# Reshaping a minibinder's interface with a mycothiol-dependent isomerase domain

The starting design was a 68-residue minibinder set against a mycothiol-dependent maleylpyruvate isomerase metal-binding domain-containing protein from Actinomycetota. Every structure and binding effect described here was computed, and none was measured.

Target sequence: MGRIDEATSRLLGTVKGFSDDDVRAPSQLPGWTRGHVLTHLARGAEALTNLLHGARAGEPTRAYASQEARNEAIERGADRGAEELLADVTAGAEKFRAAVAIVPDDAWARTVHILDYPGFPALQLLTRRLVEVELHHTDLGAAYGPDDWPARFAGMDLDEPMRTQRADRKPRGLPDVAGGAGS

Starting binder: GPLSLAQLKELLDDPIYEPRREEVLELLRRLLEEYRRSGSREPRRYAVRVRTAYGVRVIPFVISEADR

Backbone model:
């Protein structure tokens, strides 16, 4: 939790500086504004929190109702102003932290699932939260980029697909030449 | 190493792939059907190229018995 709290504090520091115009501006993700990225972070925190509650209870729980419901929730929330988006991201981070605090030690080994993907131990939810916060912080396209990641995160041994997700945020092989010569 | 088919499908939920996600999923569906029809038990290795805002990504993956 210490690494997640530090990453969250850095993210919130960036978001506190955003105006309403800033959150409506494009992010690094194609077709997504910063409002989309922030809404996704908030709903993602809620999804991981649902899985923590499921692990705590010993019951299967859905992270999301469906992929379509996830996508619709993001579109629905993306046009909110900076204050509302900050509050939503802050509340999601606090709820996740509170859920972690009440997971009994023996529940961390229980298997959880995101959508229809292969299961993983609930302990991996901590790593997945950290990855979500750090990568989407860079996706905002503000001053925080991959070179600003703490060394402990940048060098962390990650399972797939998280390892590839992190690698994908580093600029690489950007075309120097107009047109599709290299694609 | 290369991603399993399941890991690649999970990776494609990352928003950086949104413009090409459905196109790649359709490609994966066709490759899996070809693997099933072949009756082969040998893993088949592939790489998919995806243009993103962070650059072109070449993602190696494998289809194997576990995906039948």

The binder's first helix lay across the target's Y117, P118 and the stretch from E160 to Q165, with binder E10 forming a salt bridge to target R128. The following loop, D14 to P19, reached the target's L29, P30, W32, D168 and R169. Farther along, binder A53 and Y54 met the target's Q28–P30 loop, and R57, on the second strand, paired with target D168.

Each design was built on the best one so far, called the baseline, and compared with it. All substitutions were in the binder.

## Around the target's D168 and R169

The first design, D14G, underperformed the start by a wide margin in silico. Binder D14 had formed a salt bridge with target R169. With glycine there, the binder adopted a different pose, in which G14 only grazed target R3, T127 and M156. Losing the charge pair and loosening the backbone could both have contributed.

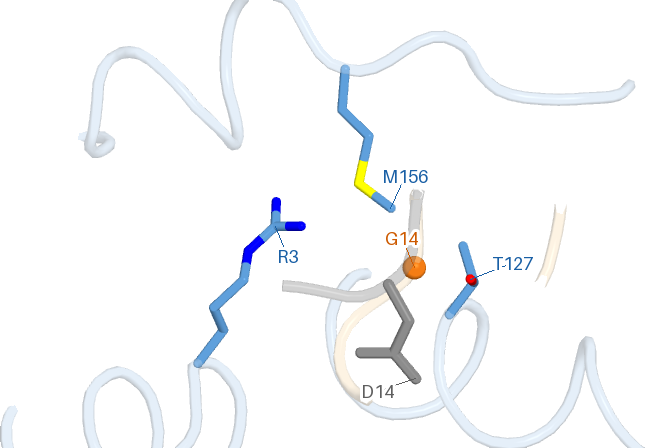
D14G near target R3, T127 and M156, with the old binder overlaid on the new pose; in the close-ups the old side chain is gray, the new one orange and the target blue. These views use one predicted model apiece and draw its polar contacts as dashes; only those that persist from model to model count as bonds in the text.

With I16L and R57K together, the modelled interface deteriorated sharply. Binder I16 had rested against target L29, D168 and R169. R57 had made a salt bridge to target D168 and hydrogen-bonded to the backbone of D168 and K170, despite the like charge of R172 nearby. The variant could not be placed reliably, and this design alone could not separate the two effects.

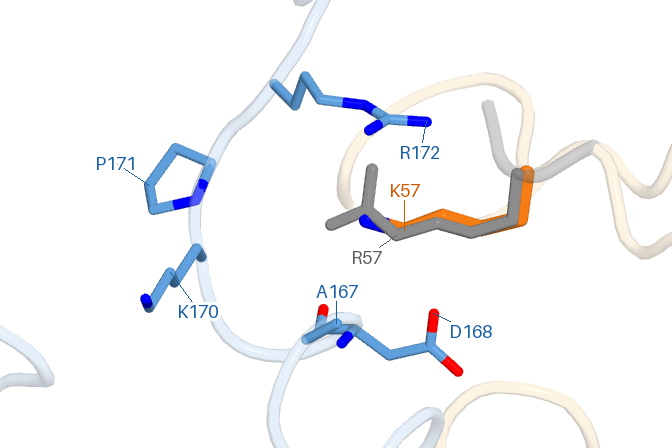
R57K overlaid on the baseline pose, with target A167, D168, K170, P171 and R172.

Y54E also fell far short in silico. The tyrosine had lain against target Q28 and R169 and hydrogen-bonded to D139, whereas the glutamate variant had no dependable pose. Glutamate lacks the ring's broad surface and may have brought an unwelcome negative charge toward D139.

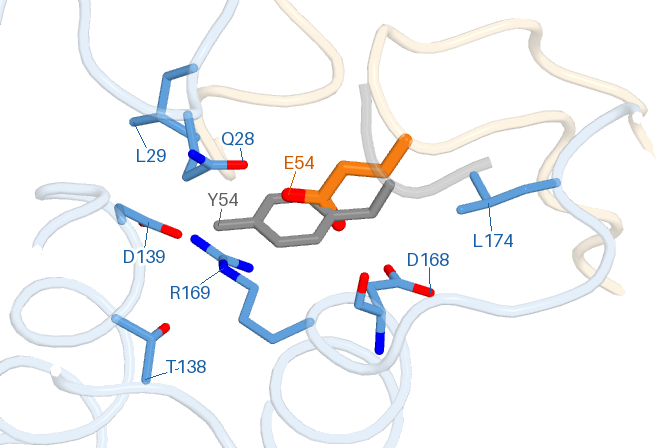
Y54E overlaid on the baseline pose, among target Q28, L29, D139, D168 and R169.

R57K on its own badly underperformed in silico. The binder again lacked a convincing placement, so this substitution was enough to cause a drop like the one seen with I16L present. Lysine keeps the positive charge, but its single amine probably could not match arginine's flat guanidinium group in engaging both target D168 and the neighbouring backbone.

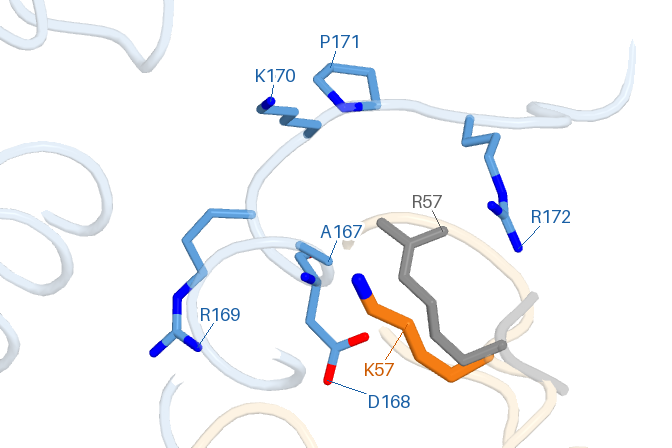
R57K overlaid on the baseline pose, beside the target stretch from A167 to R172.

## The first helix and the second strand

L3M outperformed the start in silico. Leucine had touched target E160, while the longer, more flexible methionine reached T164 as well. Elsewhere, binder D14 gained a hydrogen bond to target Q165, and Y17 settled against D168. The extra reach plausibly helped seat this end of the binder. L3M was carried forward as the new baseline.

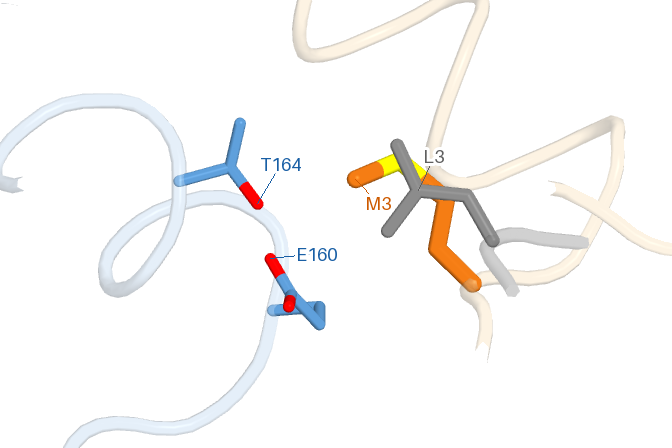
L3M beside target E160 and T164.

Combining L11I with I59T made the modelled interface much worse. Binder L11 had nestled against target P161, T164 and Q165, while I59 only brushed D168. No reliable pose emerged. Isoleucine branches closer to the backbone than leucine and suits helices less well, and threonine made the strand more polar, but either could have been responsible.

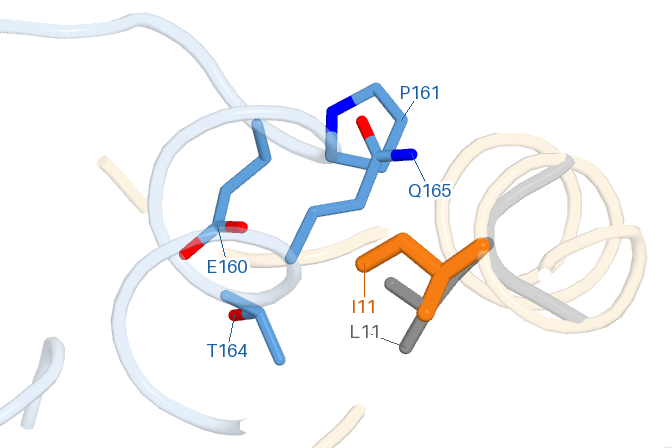
L11I overlaid on the baseline pose, with target E160, P161, T164 and Q165.

The pair E10P and D13E underperformed heavily in silico. Binder E10 had contacted target Y117 and P161 and formed a salt bridge with R128, and proline kept only the Y117 contact. E13 preserved the aspartate's hydrogen bonds to target Q67 and Y117 but lost its salt bridge to R70. The pose shifted, and binder A6 left target P118. A proline disturbing the helix was a reasonable suspect, although neither substitution was tested alone.

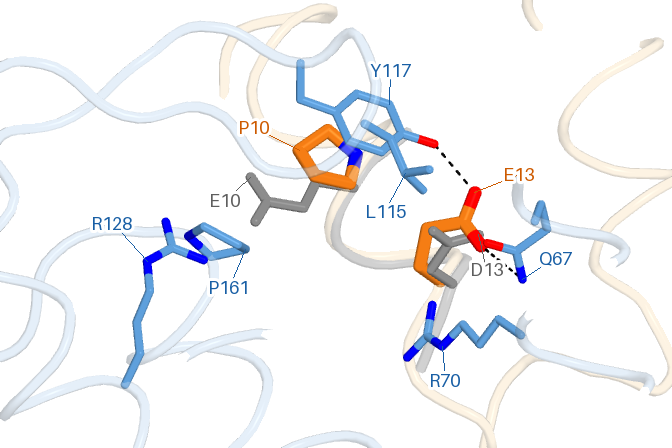
E10P and D13E with target Q67, R70, L115, Y117, R128 and P161.

After I59N, the modelled interface deteriorated severely. The binder could no longer be positioned with confidence, which the isoleucine's marginal contact with target D168 did not explain. I59 may instead have supported the binder's own fold, a role that would suit a hydrophobic strand residue better than either asparagine or threonine.

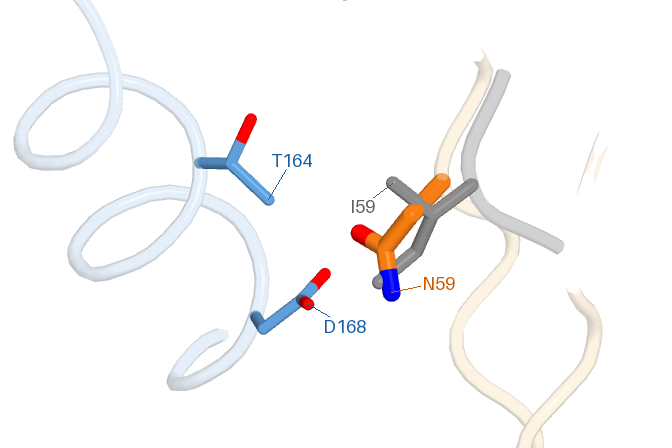
I59N overlaid on the baseline pose, near target T164 and D168.

R57F was far behind the baseline in silico. In that baseline, the arginine lay against target D168 and R172, with a salt bridge to D168 and a hydrogen bond to the K170 backbone. Phenylalanine could offer neither polar interaction, and the variant found no trustworthy pose. Removing the like charge near R172 apparently did not compensate.

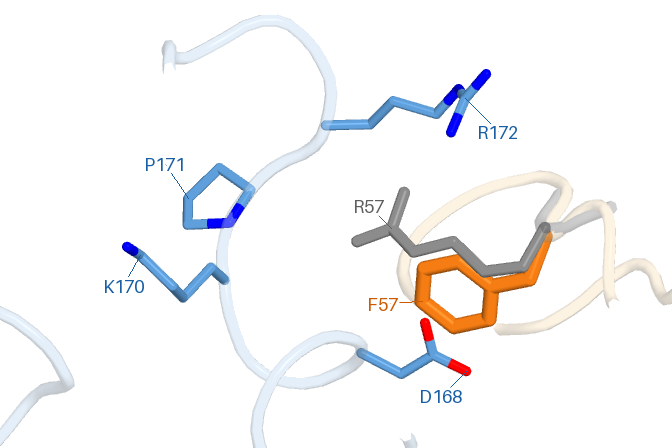
R57F overlaid on the baseline pose, with target D168, K170, P171 and R172.

## Loops and edges of the site

Y54Q substantially underperformed in silico. Binder Y54 had by then been resting on target R169 and P171, and with glutamine the placement became uncertain. Because neutral glutamine fared poorly just as glutamate had, charge repulsion could not be the whole story. Loss of the aromatic ring was the likelier shared cause.

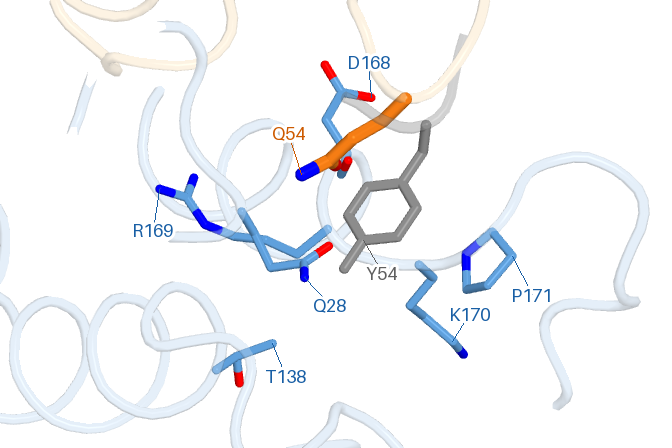
Y54Q overlaid on the baseline pose, with target Q28, T138 and D168 through P171.

A6F left the modelled interface about as good as before. Alanine and phenylalanine both touched target P118, and the larger ring found no additional partner. The position seemed to have room for bulk without rewarding it, and the baseline kept A6.

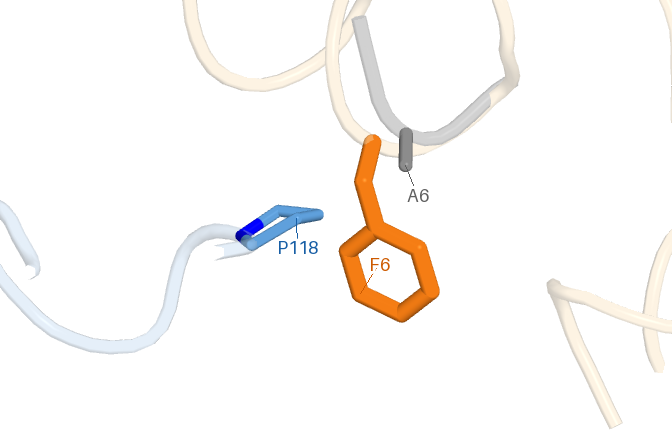
A6F next to target P118.

With D14A, the modelled interface deteriorated greatly. The aspartate had hydrogen-bonded to target Q165 and formed a salt bridge with R169, while alanine made no consistent contact. Binder Y54 gained a contact with target D168, but D13 lost its links to Q67 and R70. Alanine does not loosen a backbone as glycine does, so the two results together pointed to the missing carboxylate.

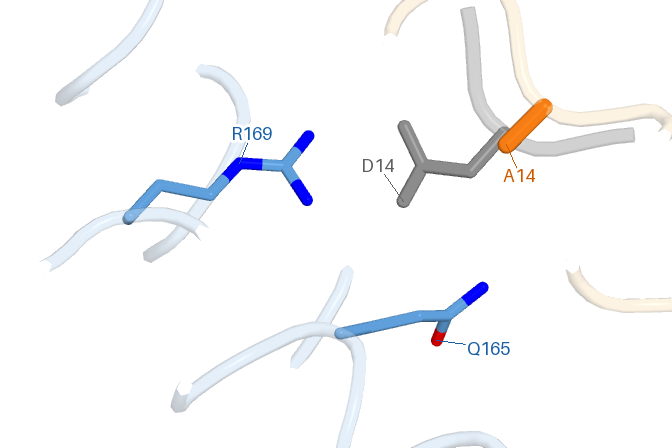
D14A with target Q165 and R169.

A53P and V56E together outperformed the baseline in silico. Binder A53 had been only skimming target Q28, whereas the proline sat against P30. V56 had grazed target R172, and the glutamate made no lasting contact, so there was no sign of a new salt bridge. Binder E18 also came to rest on target P30, and Y54 on K170. Proline may have stiffened the loop in a useful shape, but the gain could only be credited to the pair. Both substitutions joined L3M in the baseline.

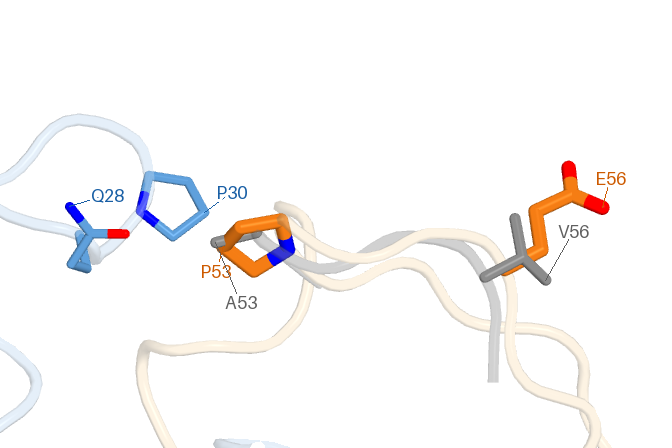
A53P and V56E, with target Q28 and P30.

## Along the target's E160–R169 stretch

The design carrying M3E and L11F lost a great deal of ground in silico. Binder M3's contacts with target E160 and T164 disappeared, perhaps because the new glutamate was repelled by E160. F11 still touched target P161 and T164 but traded Q165 for E160, and binder D14 lost its hydrogen bond to Q165. The added charge, the bulkier ring or both may have been at fault.

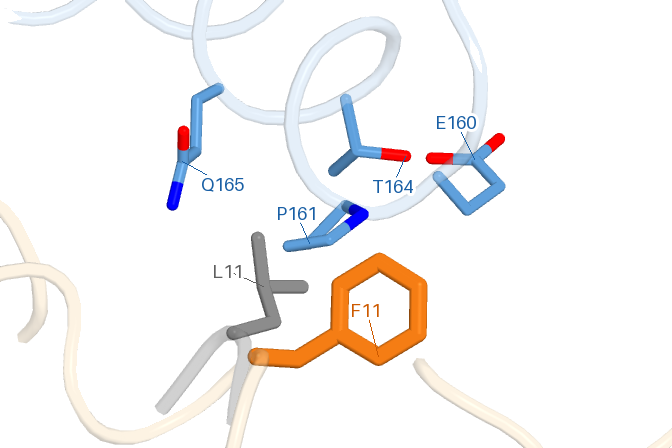
L11F beside target E160, P161, T164 and Q165.

Y17N underperformed dramatically in silico. The tyrosine had both leaned on target D168 and hydrogen-bonded to it, and its replacement left the binder without a credible pose. Asparagine can also donate hydrogen bonds, but it is much shorter and lacks the ring's packing surface.

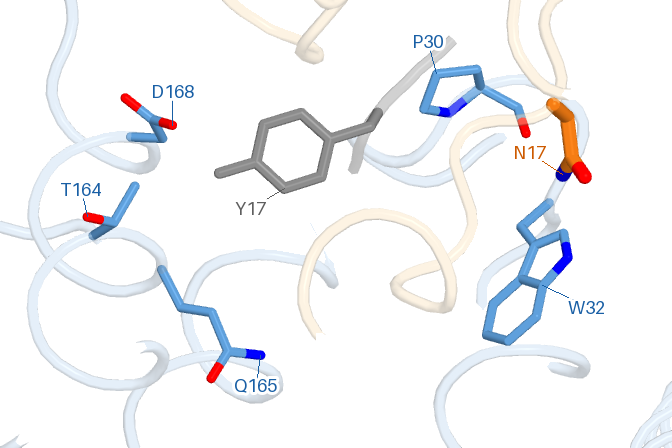
Y17N overlaid on the baseline pose, with target P30, W32, T164, Q165 and D168.

Making Y17R and R57Y at once caused a large deterioration in the modelled interface. Target D168 still had a partner of each kind, with R17 supplying the salt bridge and Y57 hydrogen-bonding to it while also touching R172. However, binder D14 now sat close to the like-charged D168 and lost its hydrogen bond to Q165. Binder D13's salt bridge to target R70 and E18's contact with P30 also went. The arrangement of these groups appeared to matter as much as their presence.

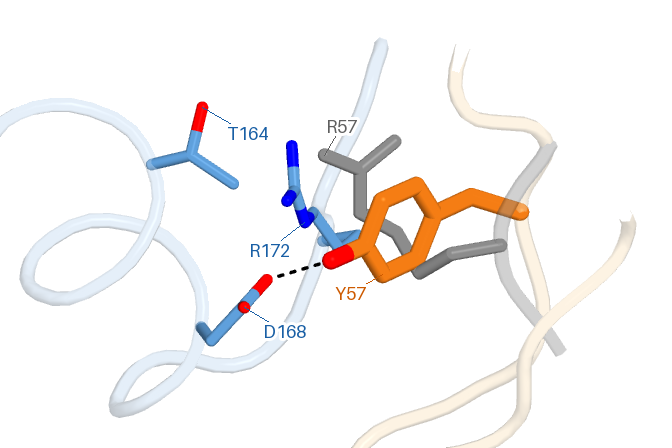
R57Y with target T164, D168 and R172.

## Beside the target's P30 and Y117

I16L with P53E was much weaker than the baseline in silico. L16 kept the isoleucine's contacts with target L29 and R169 and added D168, while E53 touched Q28 as well as P30. Binder Q7 gained a hydrogen bond to the target's E160 backbone, and Y54 met D168. Against that, the salt bridge from binder D13 to target R70 was lost, as was E18's contact with P30. The contacts did not clearly account for so large a drop, and neither substitution was isolated.

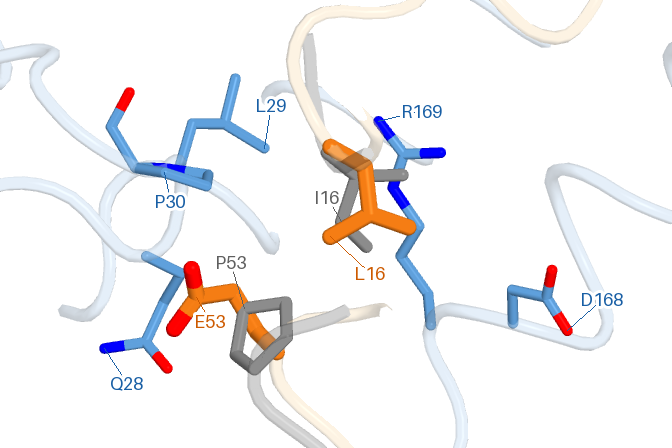
I16L and P53E among target Q28, L29, P30, D168 and R169.

D13W performed on a par with the baseline in silico. Tryptophan gave up the aspartate's hydrogen bonds to target Q67 and Y117 and its salt bridge to R70, and simply rested against Q67. Binder Q7 gained a hydrogen bond to the target's E160 backbone, while E18 and Y54 lost contact with P30 and K170, respectively. D13's polar network therefore looked replaceable, though the baseline retained the aspartate.

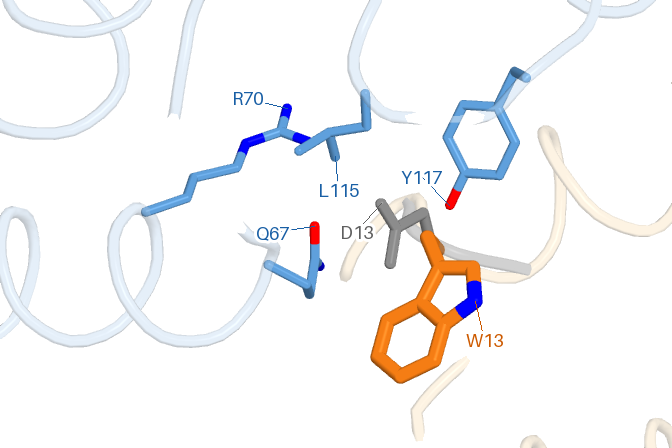
D13W with target Q67, R70, L115 and Y117.

## What the target favors

The best design overall carried L3M, A53P and V56E. It far outperformed the start in silico, and its interface was predicted with confidence.

Final binder: GPMSLAQLKELLDDPIYEPRREEVLELLRRLLEEYRRSGSREPRRYAVRVRTPYGERVIPFVISEADR

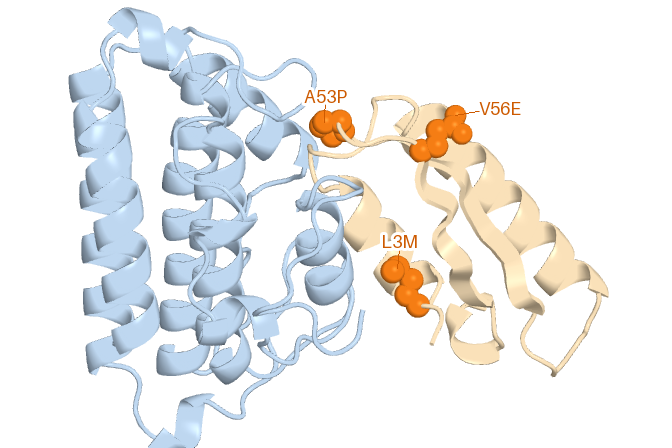
The final complex, with the target in pale blue, the binder in pale orange and the side chains that differ from the start as orange spheres.

The predictions favored a precise set of binder side chains around the target's D168 and R169: a carboxylate at 14 for R169 and Q165, tyrosine at 17 and arginine at 57 for D168, and an aromatic ring at 54 against R169 through P171. Every single substitution tried at these positions was costly, even lysine for arginine. They also favored hydrophobic I59, despite its minimal contact with the target.

Around that core, the models preferred methionine at binder position 3, reaching target E160 and T164, and P53 against target P30 in combination with E56. Binder E10, L11 and I16 looked worth keeping, although they were only changed in pairs. Positions 6 and 13 accepted large aromatic residues without a predicted gain.

The computed results argued against removing the charge at 14, shrinking the tyrosines to smaller polar residues, swapping the groups at 17 and 57, or making 59 polar. Less conclusively, they also disfavored a proline within the first helix and an acidic side chain facing target E160.